# Substitutions in an antibody Fv directed at a DUF2325 domain-containing protein

The target was a DUF2325 domain-containing protein from Bacillota.

Target sequence: MSVVIIGGHERMERIYKDTGKKHGCKVKVFTKMQGNLMKRIGNPDYIVTFTDVVSHKLLDMTMKISRKKNIPNLRCHNSSLQALENALMEVKSNAKVNSLKKNQI

Starting Fv, with heavy (HC) and light (LC) chains each numbered sequentially: VH: EVQLVESGGGLVQPGGSLRLSCAASGYTFSDYKMNWVRQAPGKGLEWVGMIKPKDDETRYNQKFKDRFTISVDKSKNTLYLQMNSLRAEDTAVYYCARNKDDDNQDYFAYWGQGTLVTVSS VL: DIQMTQSPSSLSASVGDRVTITCRASKTVDVLLAWYQQKPGKAPKLLIYSAKNLQSGVPSRFSGSGSGTDFTLTISSLQPEDFATYYCQQDWSDPLTFGQGTKVEIK

Computed backbone of the complex, before any changes:
């Protein structure tokens, strides 16, 4: 499962990546606005956005990309390590529900 | 294998200037952030600032920014602290310290022995 | 600036005792906290990084715990060589700040 994490504290980036790996996720992290963000984000299975620590520019661009590419986005108001672990569990649960709905057509 | 050796400490009068050096060896100098940390006699540790040798980017404790300048000479694998307008409260042992890793976290895994700066009339 | 407050300021303990030192941050630092040991006349030595990770070469009797604002360094069985002053340091924001220190004395 591929996940993109947007926002959070820059000094936590290595910890965010390691936590995603611990939960079996392939993770990219963007704590700052970067050039060509649309391409850099790619097409992950899910986006997790920390809204407590994020620039308005990065948040706005992420929302546009999420809508344009139809990628689910979980907004978290807390960017702590525990909040990330909870968010990853929620993302995995939501991905299972979406998969089951898709198979029921 | 990593070694850091400070020098240049000594007695200086108030208002004076002093340049401290830190000779580094046993690793690729440009790969790791370098710091100055001081300790007044009988007191705790105080971060002065840091430099990234690769691009000379500096970060300072704002308390010192007007009087202290951190620099490197990459050809000599040497870190410097230029201290100007010295005051009695600047009396301390000054340590150079290297970061643990080349990531965004700042933990000091390697330290020199320290050099004493005494500011007194 | 984030203030780091250690408790106690000093303690006396016997060889073999379990020793606990606390560090409190004035704002959340999540897990961005380190512990250092300093012996008289020596430079500090990194013990614990990211709140709970043991630095290479540090004995396993040292452990760290906590997140947010409250952190603990534990020495499970105090040894004669553990007589030192211990400092916490936050890595959340500049300026990087240290606690005032906890002096551990052998009874």
């Amino acid at each position: 499962m591929s996940v993109v994490i947007i926002g959070g504290h820059e000094r936590m980036e290595r910890i965010y990546k390691d936590t995603g790996k611990k939960h079996g996720c392939k993770v990219k992290v963007f704590t700052k606005m970067q050039g060509n963000l649309m391409k850099r984000i790619g097409n992950p299975d899910y986006i997790v956005t920390f809204t407590d620590v994020v620039s308005h520019k990065l948040l706005d661009m992420t929302m546009k990309i999420s809508r344009k590419k139809n990628i689910p986005n979980l907004r978290c108001h807390n960017s702590s390590l525990q909040a990330l672990e909870n968010a990853l569990m929620e993302v995995k649960s939501n991905a299972k529900v979406n998969s089951l709905k898709k198979n029921q057509i | 294998e990593v070694q850091l050796v400070e020098s240049g400490g000594g007695l200086v009068q108030p208002g004076g200037s002093l340049r401290l050096s830190c000779a580094a060896s046993g690793y690729t100098f440009s790969d790791y952030k370098m710091n100055w940390v001081r300790q007044a006699p009988g007191k705790g540790l105080e971060w002065v600032g840091m430099i990234k040798p690769k691009d000379d980017e500096t970060r300072y404790n704002q308390k010192f920014k007007d009087r202290f300048t951190i620099s490197v000479d990459k050809s000599k694998n040497t870190l410097y602290l230029q201290m100007n307008s010295l005051r009695a409260e600047d009396t301390a042992v000054y340590y150079c310290a290297r970061n643990k890793d080349d990531d965004n976290q700042d933990y000091f895994a390697y330290w020199g022995q320290g050099t004493l700066v005494t500011v007194s009339s | 600036d984030i203030q780091m407050t250690q408790s106690p300021s000093s303690l006396s303990a016997s060889v073999g005792d379990r020793v606990t030192i606390t560090c409190r941050a004035s704002k959340t630092v999540d897990v961005l906290l380190a512990w250092y040991q300093q012996k008289p006349g020596k430079a500090p030595k990194l013990l614990i990084y990211s709140a709970k990770n043991l630095q290479s070469g540090v004995p396993s009797r040292f452990s760290g715990s906590g997140s947010g604002t409250d952190f603990t360094l534990t020495i499970s069985s105090l040894q004669p060589e553990d007589f030192a002053t211990y400092y916490c340091q936050q890595d959340w924001s500049d300026p990087l700040t240290f606690g005032q220190g906890t002096k551990v004395e052998i009874k």

All structures and outcomes were computed predictions, and nothing was measured in the laboratory.

## Variant 1

LC p.Leu32Met, LC p.Ser50Arg and LC p.Trp92Asp together made predicted binding far weaker than for the starting design, which remained the baseline. LC Leu32 had rested against target Arg11 and Met12, LC Ser50 had grazed target Ile15, and LC Trp92 had held target His9 through packing and a backbone hydrogen bond. The variant could not be placed reliably on the target, so its contacts were unknown and no single substitution could be blamed.

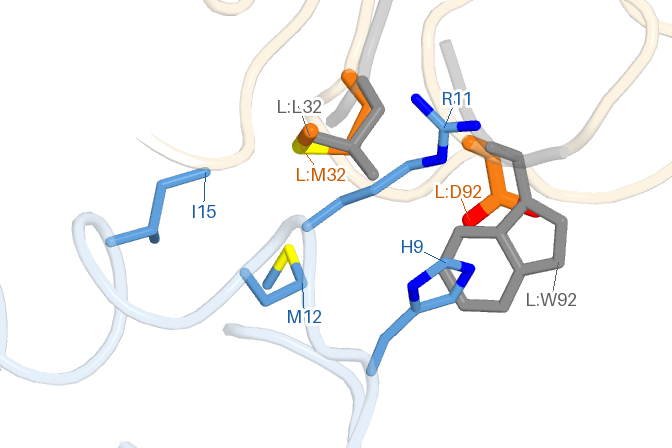
LC p.Leu32Met and LC p.Trp92Asp, with old side chains in gray, new ones in orange and target His9, Arg11, Met12 and Ile15 in blue. The close-ups each come from a single predicted structure, whose polar contacts are dashed; only those that persist from model to model count as bonds in the text.

## Variant 2

Predicted binding was weaker with HC p.Asn104Pro, in CDR-H3. The asparagine had lain against target Glu10 and hydrogen-bonded to its backbone, whereas proline only brushed target Glu10 and Arg11. Proline donates no hydrogen bond and restricts the backbone, so it may have fitted the loop less closely to the target. It was not kept.

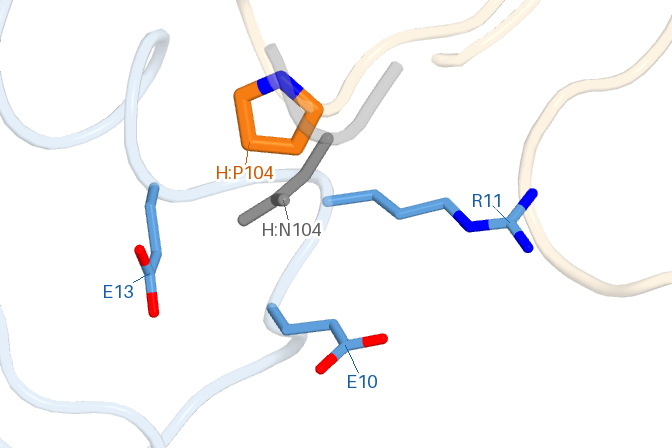
HC p.Asn104Pro beside target Glu10, Arg11 and Glu13.

## Variant 3

HC p.Tyr107Glu, also in CDR-H3, strengthened predicted binding and entered the baseline. Tyrosine had made no lasting target contact, but glutamate formed a salt bridge with target Arg14. HC Gln105 also gained packing and a hydrogen bond with that arginine. These gains apparently outweighed the approach of positively charged HC Lys100 to the same residue and the loss of contact between LC Val31 and target Met12.

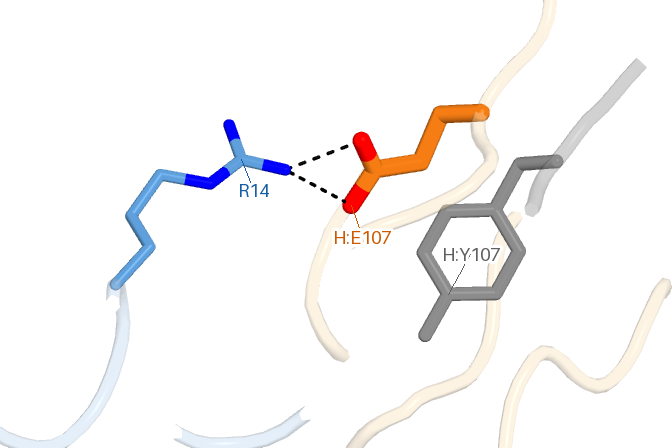
HC p.Tyr107Glu beside target Arg14.

## Variant 4

Combining HC p.Asp106Glu, LC p.Tyr49Asp and LC p.Asp91Gln gave stronger predicted binding, and all three were carried forward. The longer HC Glu106 kept the salt bridge to target Arg11 and added packing against it. In the framework, LC Asp49 formed a salt bridge with target Arg14, which tyrosine had scarcely reached. LC Gln91 preserved a backbone hydrogen bond to target Arg11.

Nearby, HC Asn104 exchanged its hydrogen bond to target Glu10 for packing against target Arg11, while LC Val31 and Ser50 settled against target Met12 and Ile15, respectively. Closer engagement of both arginines plausibly helped, although this comparison could not divide the credit.

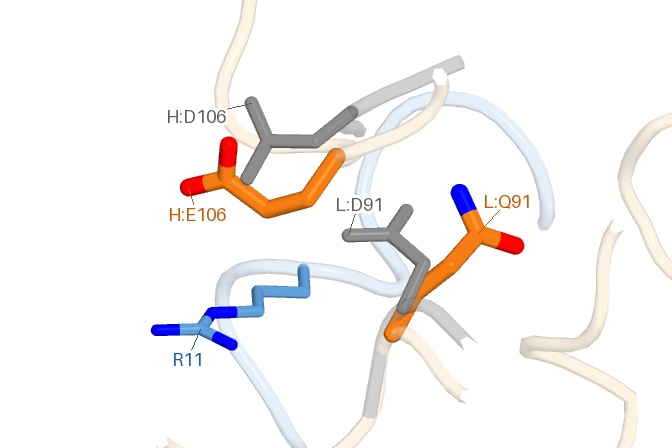
HC p.Asp106Glu and LC p.Asp91Gln around target Arg11.

## Variant 5

With LC p.Leu96Tyr, in CDR-L3, predicted binding was weaker and the baseline stood. Tyrosine pressed against target Arg11, which leucine had only skimmed, but LC Asp94 lost its salt bridge to that residue. The ring may have disturbed the arginine's position. Neither a new backbone hydrogen bond from LC Trp92 nor relief from the like charge of HC Arg59 appeared to compensate.

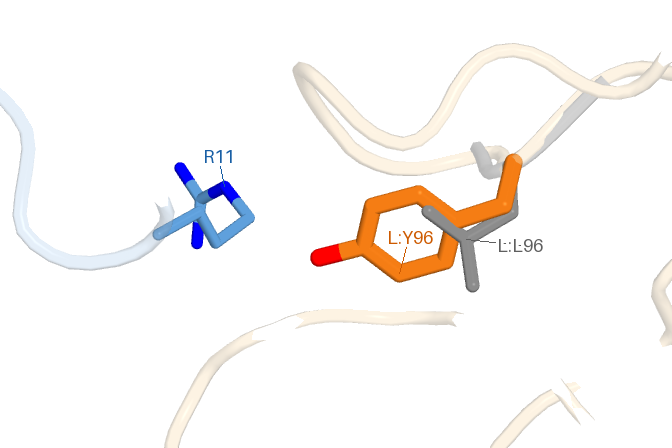
LC p.Leu96Tyr beside target Arg11.

## Variant 6

HC p.Arg59Ile, LC p.Gln91Asn and LC p.Asp94Met greatly weakened predicted binding and were discarded. Isoleucine removed a CDR-H2 positive charge near target Arg11, and LC Trp92 gained a backbone hydrogen bond to that arginine. However, LC Asn91 and Met94 hardly reached it, giving up a backbone hydrogen bond and a salt bridge, respectively. These CDR-L3 losses were the likely cause, though neither was isolated.

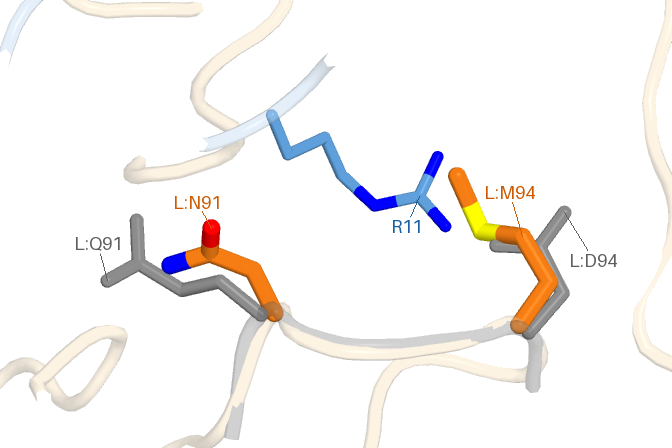
LC p.Asp94Met and LC p.Gln91Asn around target Arg11.

## Variant 7

LC p.Trp92Phe left predicted binding essentially unchanged, and the baseline kept tryptophan. Phenylalanine preserved the packing and backbone hydrogen bond with target His9. It added a backbone hydrogen bond to target Arg11, while HC Asn104 lost its packing there. A smaller aromatic ring therefore seemed sufficient beside the histidine.

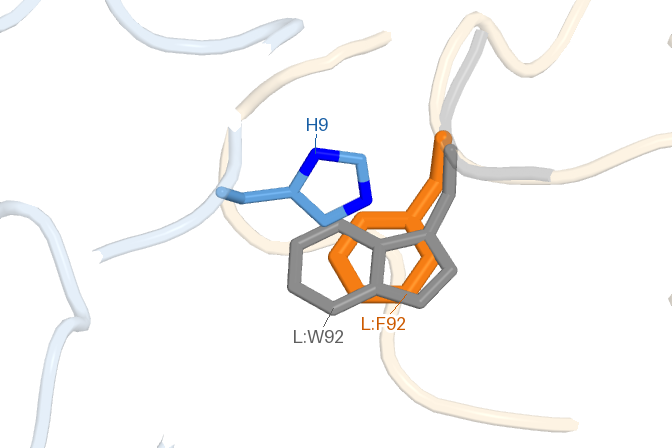
LC p.Trp92Phe beside target His9.

## Variant 8

The set HC p.Asp101Ser, HC p.Asn104Arg and LC p.Asp30Asn produced weaker predicted binding and was not retained. HC Ser101 offered target Arg14 a hydrogen bond in place of packing and a salt bridge. HC Arg104 lay across target Glu10, Arg11 and Glu13, forming a salt bridge with the last, but brought its charge near target Lys32. LC Asn30 stayed against target Met12, lost packing with target Ser80 and moved its hydrogen bond from the backbone of target Leu81 to that of Ser79. Any of the three could have contributed.

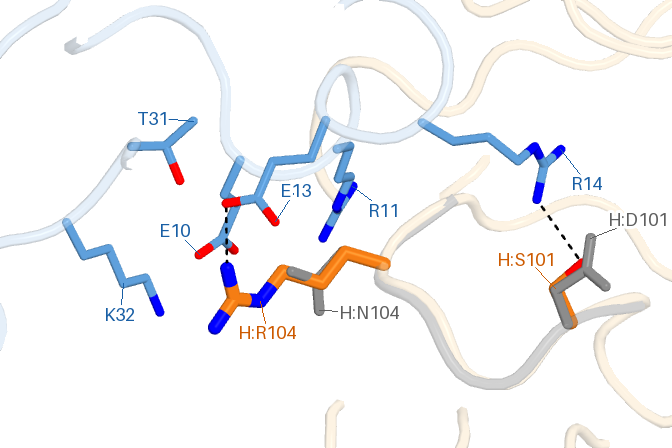
HC p.Asn104Arg and HC p.Asp101Ser with target Glu10, Arg11, Glu13, Arg14, Thr31 and Lys32.

## Variant 9

LC p.Asp49Thr weakened predicted binding, so aspartate stayed. The neutral threonine lost the salt bridge to target Arg14 and made only marginal contact, although HC Asn104 regained its hydrogen bond to the target Glu10 backbone. This single substitution suggested that the framework charge was worth more than the recovered bond.

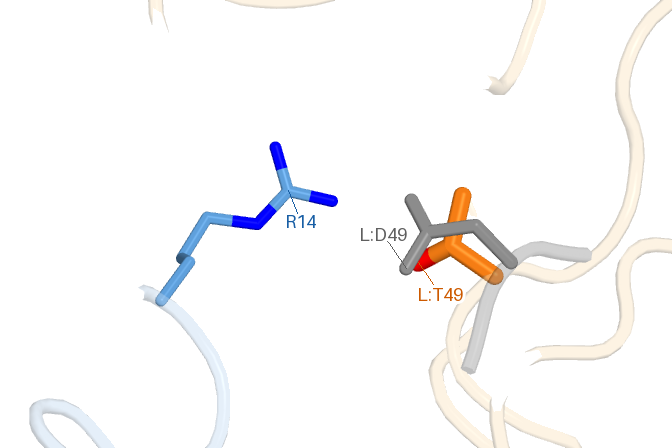
LC p.Asp49Thr beside target Arg14.

## Variant 10

After HC p.Glu106Ser, LC p.Gln91Glu and LC p.Leu96Phe, predicted binding was weaker, and the baseline was retained. The short HC Ser106 gave up packing and a salt bridge with target Arg11. LC Glu91 supplied no replacement bridge and lost that position's backbone hydrogen bond. LC Phe96 packed against the arginine and LC Trp92 gained a backbone hydrogen bond to it, but these contacts apparently could not offset the losses.

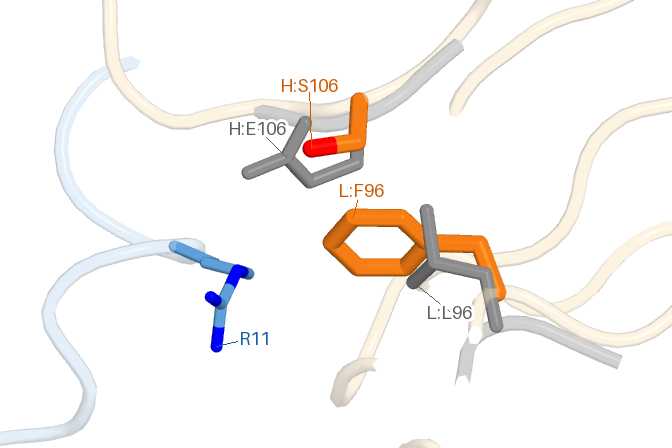
HC p.Glu106Ser and LC p.Leu96Phe around target Arg11.

## Variant 11

HC p.Glu107Thr gave weaker predicted binding and was set aside. Threonine, shorter and uncharged, only grazed target Arg14 where glutamate had formed a salt bridge. Since glutamate had also outperformed tyrosine, an acid able to reach this arginine appeared to be what the position needed.

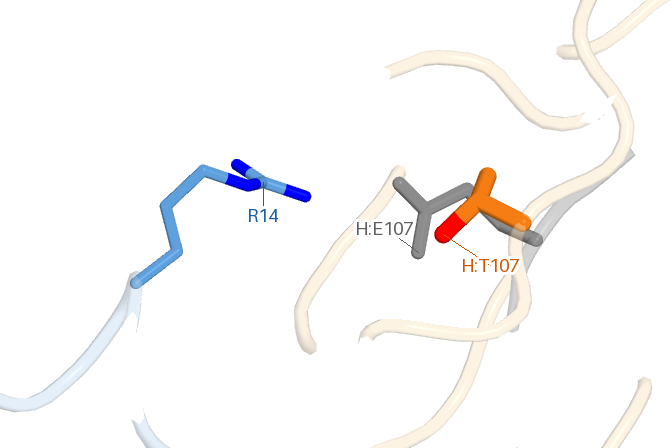
HC p.Glu107Thr beside target Arg14.

## Variant 12

With LC p.Ser50His, in CDR-L2, predicted binding was far weaker, and serine was kept. Both residues lay against target Ile15, but with histidine present HC Gln105 lost its own packing there, and LC Asp49 lost its salt bridge to target Arg14. The bulkier side chain probably crowded its neighbours along the target helix.

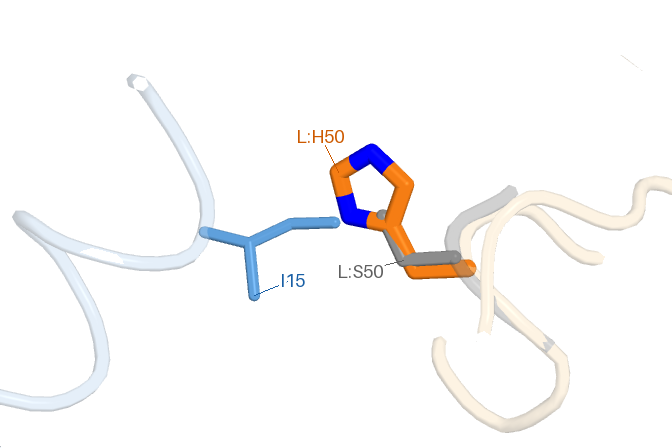
LC p.Ser50His beside target Ile15.

## Variant 13

Together, HC p.Asp103Glu, HC p.Asn104His and LC p.Ser93Ala weakened predicted binding and were not adopted. HC Glu103 still rested against target Arg14 but no longer formed a salt bridge. HC His104 kept contact with target Arg11 and added packing and a hydrogen bond with target Glu10. LC position 93 remained at the fringe of target Arg11. These mixed changes did not clearly explain the result.

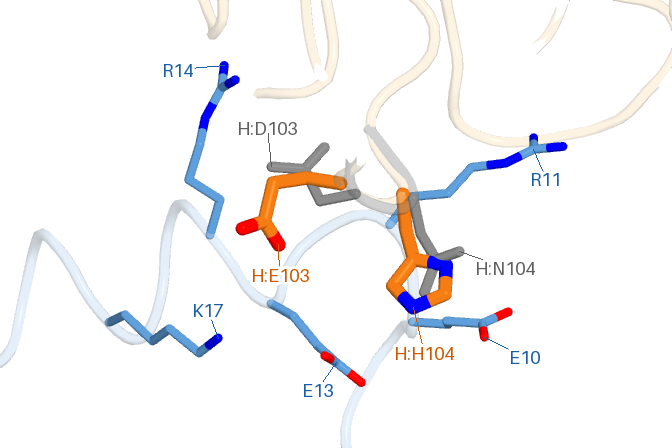
HC p.Asn104His and HC p.Asp103Glu with target Glu10, Arg11, Glu13, Arg14 and Lys17.

## Variant 14

HC p.Asn104Pro, HC p.Gln105Ile and LC p.Asp49Tyr made predicted binding much weaker, leaving the baseline in place. HC Pro104 still met target Arg11. HC Ile105 kept the packing against target Arg14 and Ile15 but lost glutamine's hydrogen bond to the arginine. LC Tyr49 forfeited the salt bridge to target Arg14, and LC Ser50 lost its packing with target Ile15. Removing the arginine's polar partners probably contributed, even though HC Lys100 no longer lay near it, and proline may have added to the cost.

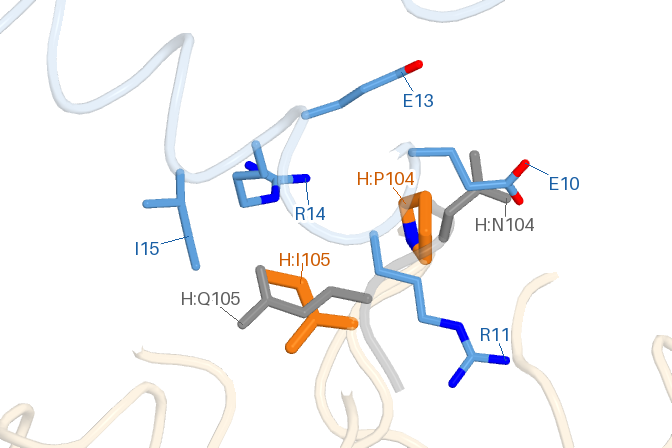
HC p.Gln105Ile and HC p.Asn104Pro with target Glu10, Arg11, Glu13, Arg14 and Ile15.

## Variant 15

HC p.Asp103Gln had no appreciable effect on predicted binding and was not carried forward. Glutamine stayed against target Arg14 without the salt bridge and hydrogen-bonded to target Lys17. HC Asn104 traded its packing against target Arg11 for a hydrogen bond to target Glu13. Either the bridge was dispensable or the new bonds made up for it.

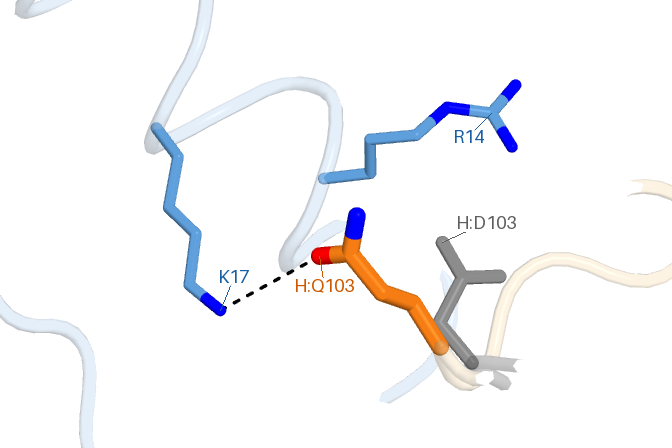
HC p.Asp103Gln beside target Arg14 and Lys17.

## Final design and target preferences

Variant 4 was the best overall, carrying HC p.Asp106Glu, HC p.Tyr107Glu, LC p.Tyr49Asp and LC p.Asp91Gln. Its predicted binding was far stronger than that of the starting design, and its interface was modelled with moderate confidence.

Final sequence: VH: EVQLVESGGGLVQPGGSLRLSCAASGYTFSDYKMNWVRQAPGKGLEWVGMIKPKDDETRYNQKFKDRFTISVDKSKNTLYLQMNSLRAEDTAVYYCARNKDDDNQEEFAYWGQGTLVTVSS VL: DIQMTQSPSSLSASVGDRVTITCRASKTVDVLLAWYQQKPGKAPKLLIDSAKNLQSGVPSRFSGSGSGTDFTLTISSLQPEDFATYYCQQQWSDPLTFGQGTKVEIK

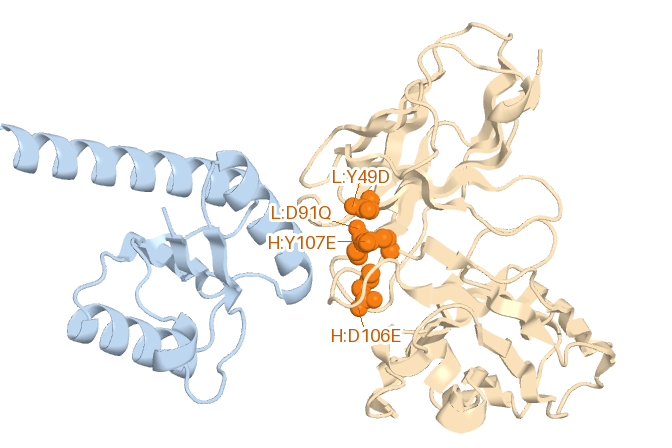
The final complex, with the target in pale blue, the binder in pale orange and side chains that differ from the start as orange spheres.

The predictions favored acidic and hydrogen-bonding partners around two helical target arginines. For target Arg14, single substitutions supported the acids HC Glu107 and LC Asp49. HC Asp101 and Gln105 also engaged it, while HC position 103 tolerated neutral glutamine. For target Arg11, the favored arrangement combined the acids HC Glu106 and LC Asp94 with a backbone hydrogen bond from LC Gln91, although these positions were changed only in combinations.

Beside the charged contacts, LC Val31 and Leu32 provided hydrophobic packing against target Met12 and Ile15, LC Asp30 bonded to the target Leu81 backbone, and either tryptophan or phenylalanine at LC position 92 suited target His9. The predictions favored keeping LC position 50 small and avoiding aromatic bulk at LC position 96, proline at HC position 104, and loss of the acids at HC position 107 and LC position 49.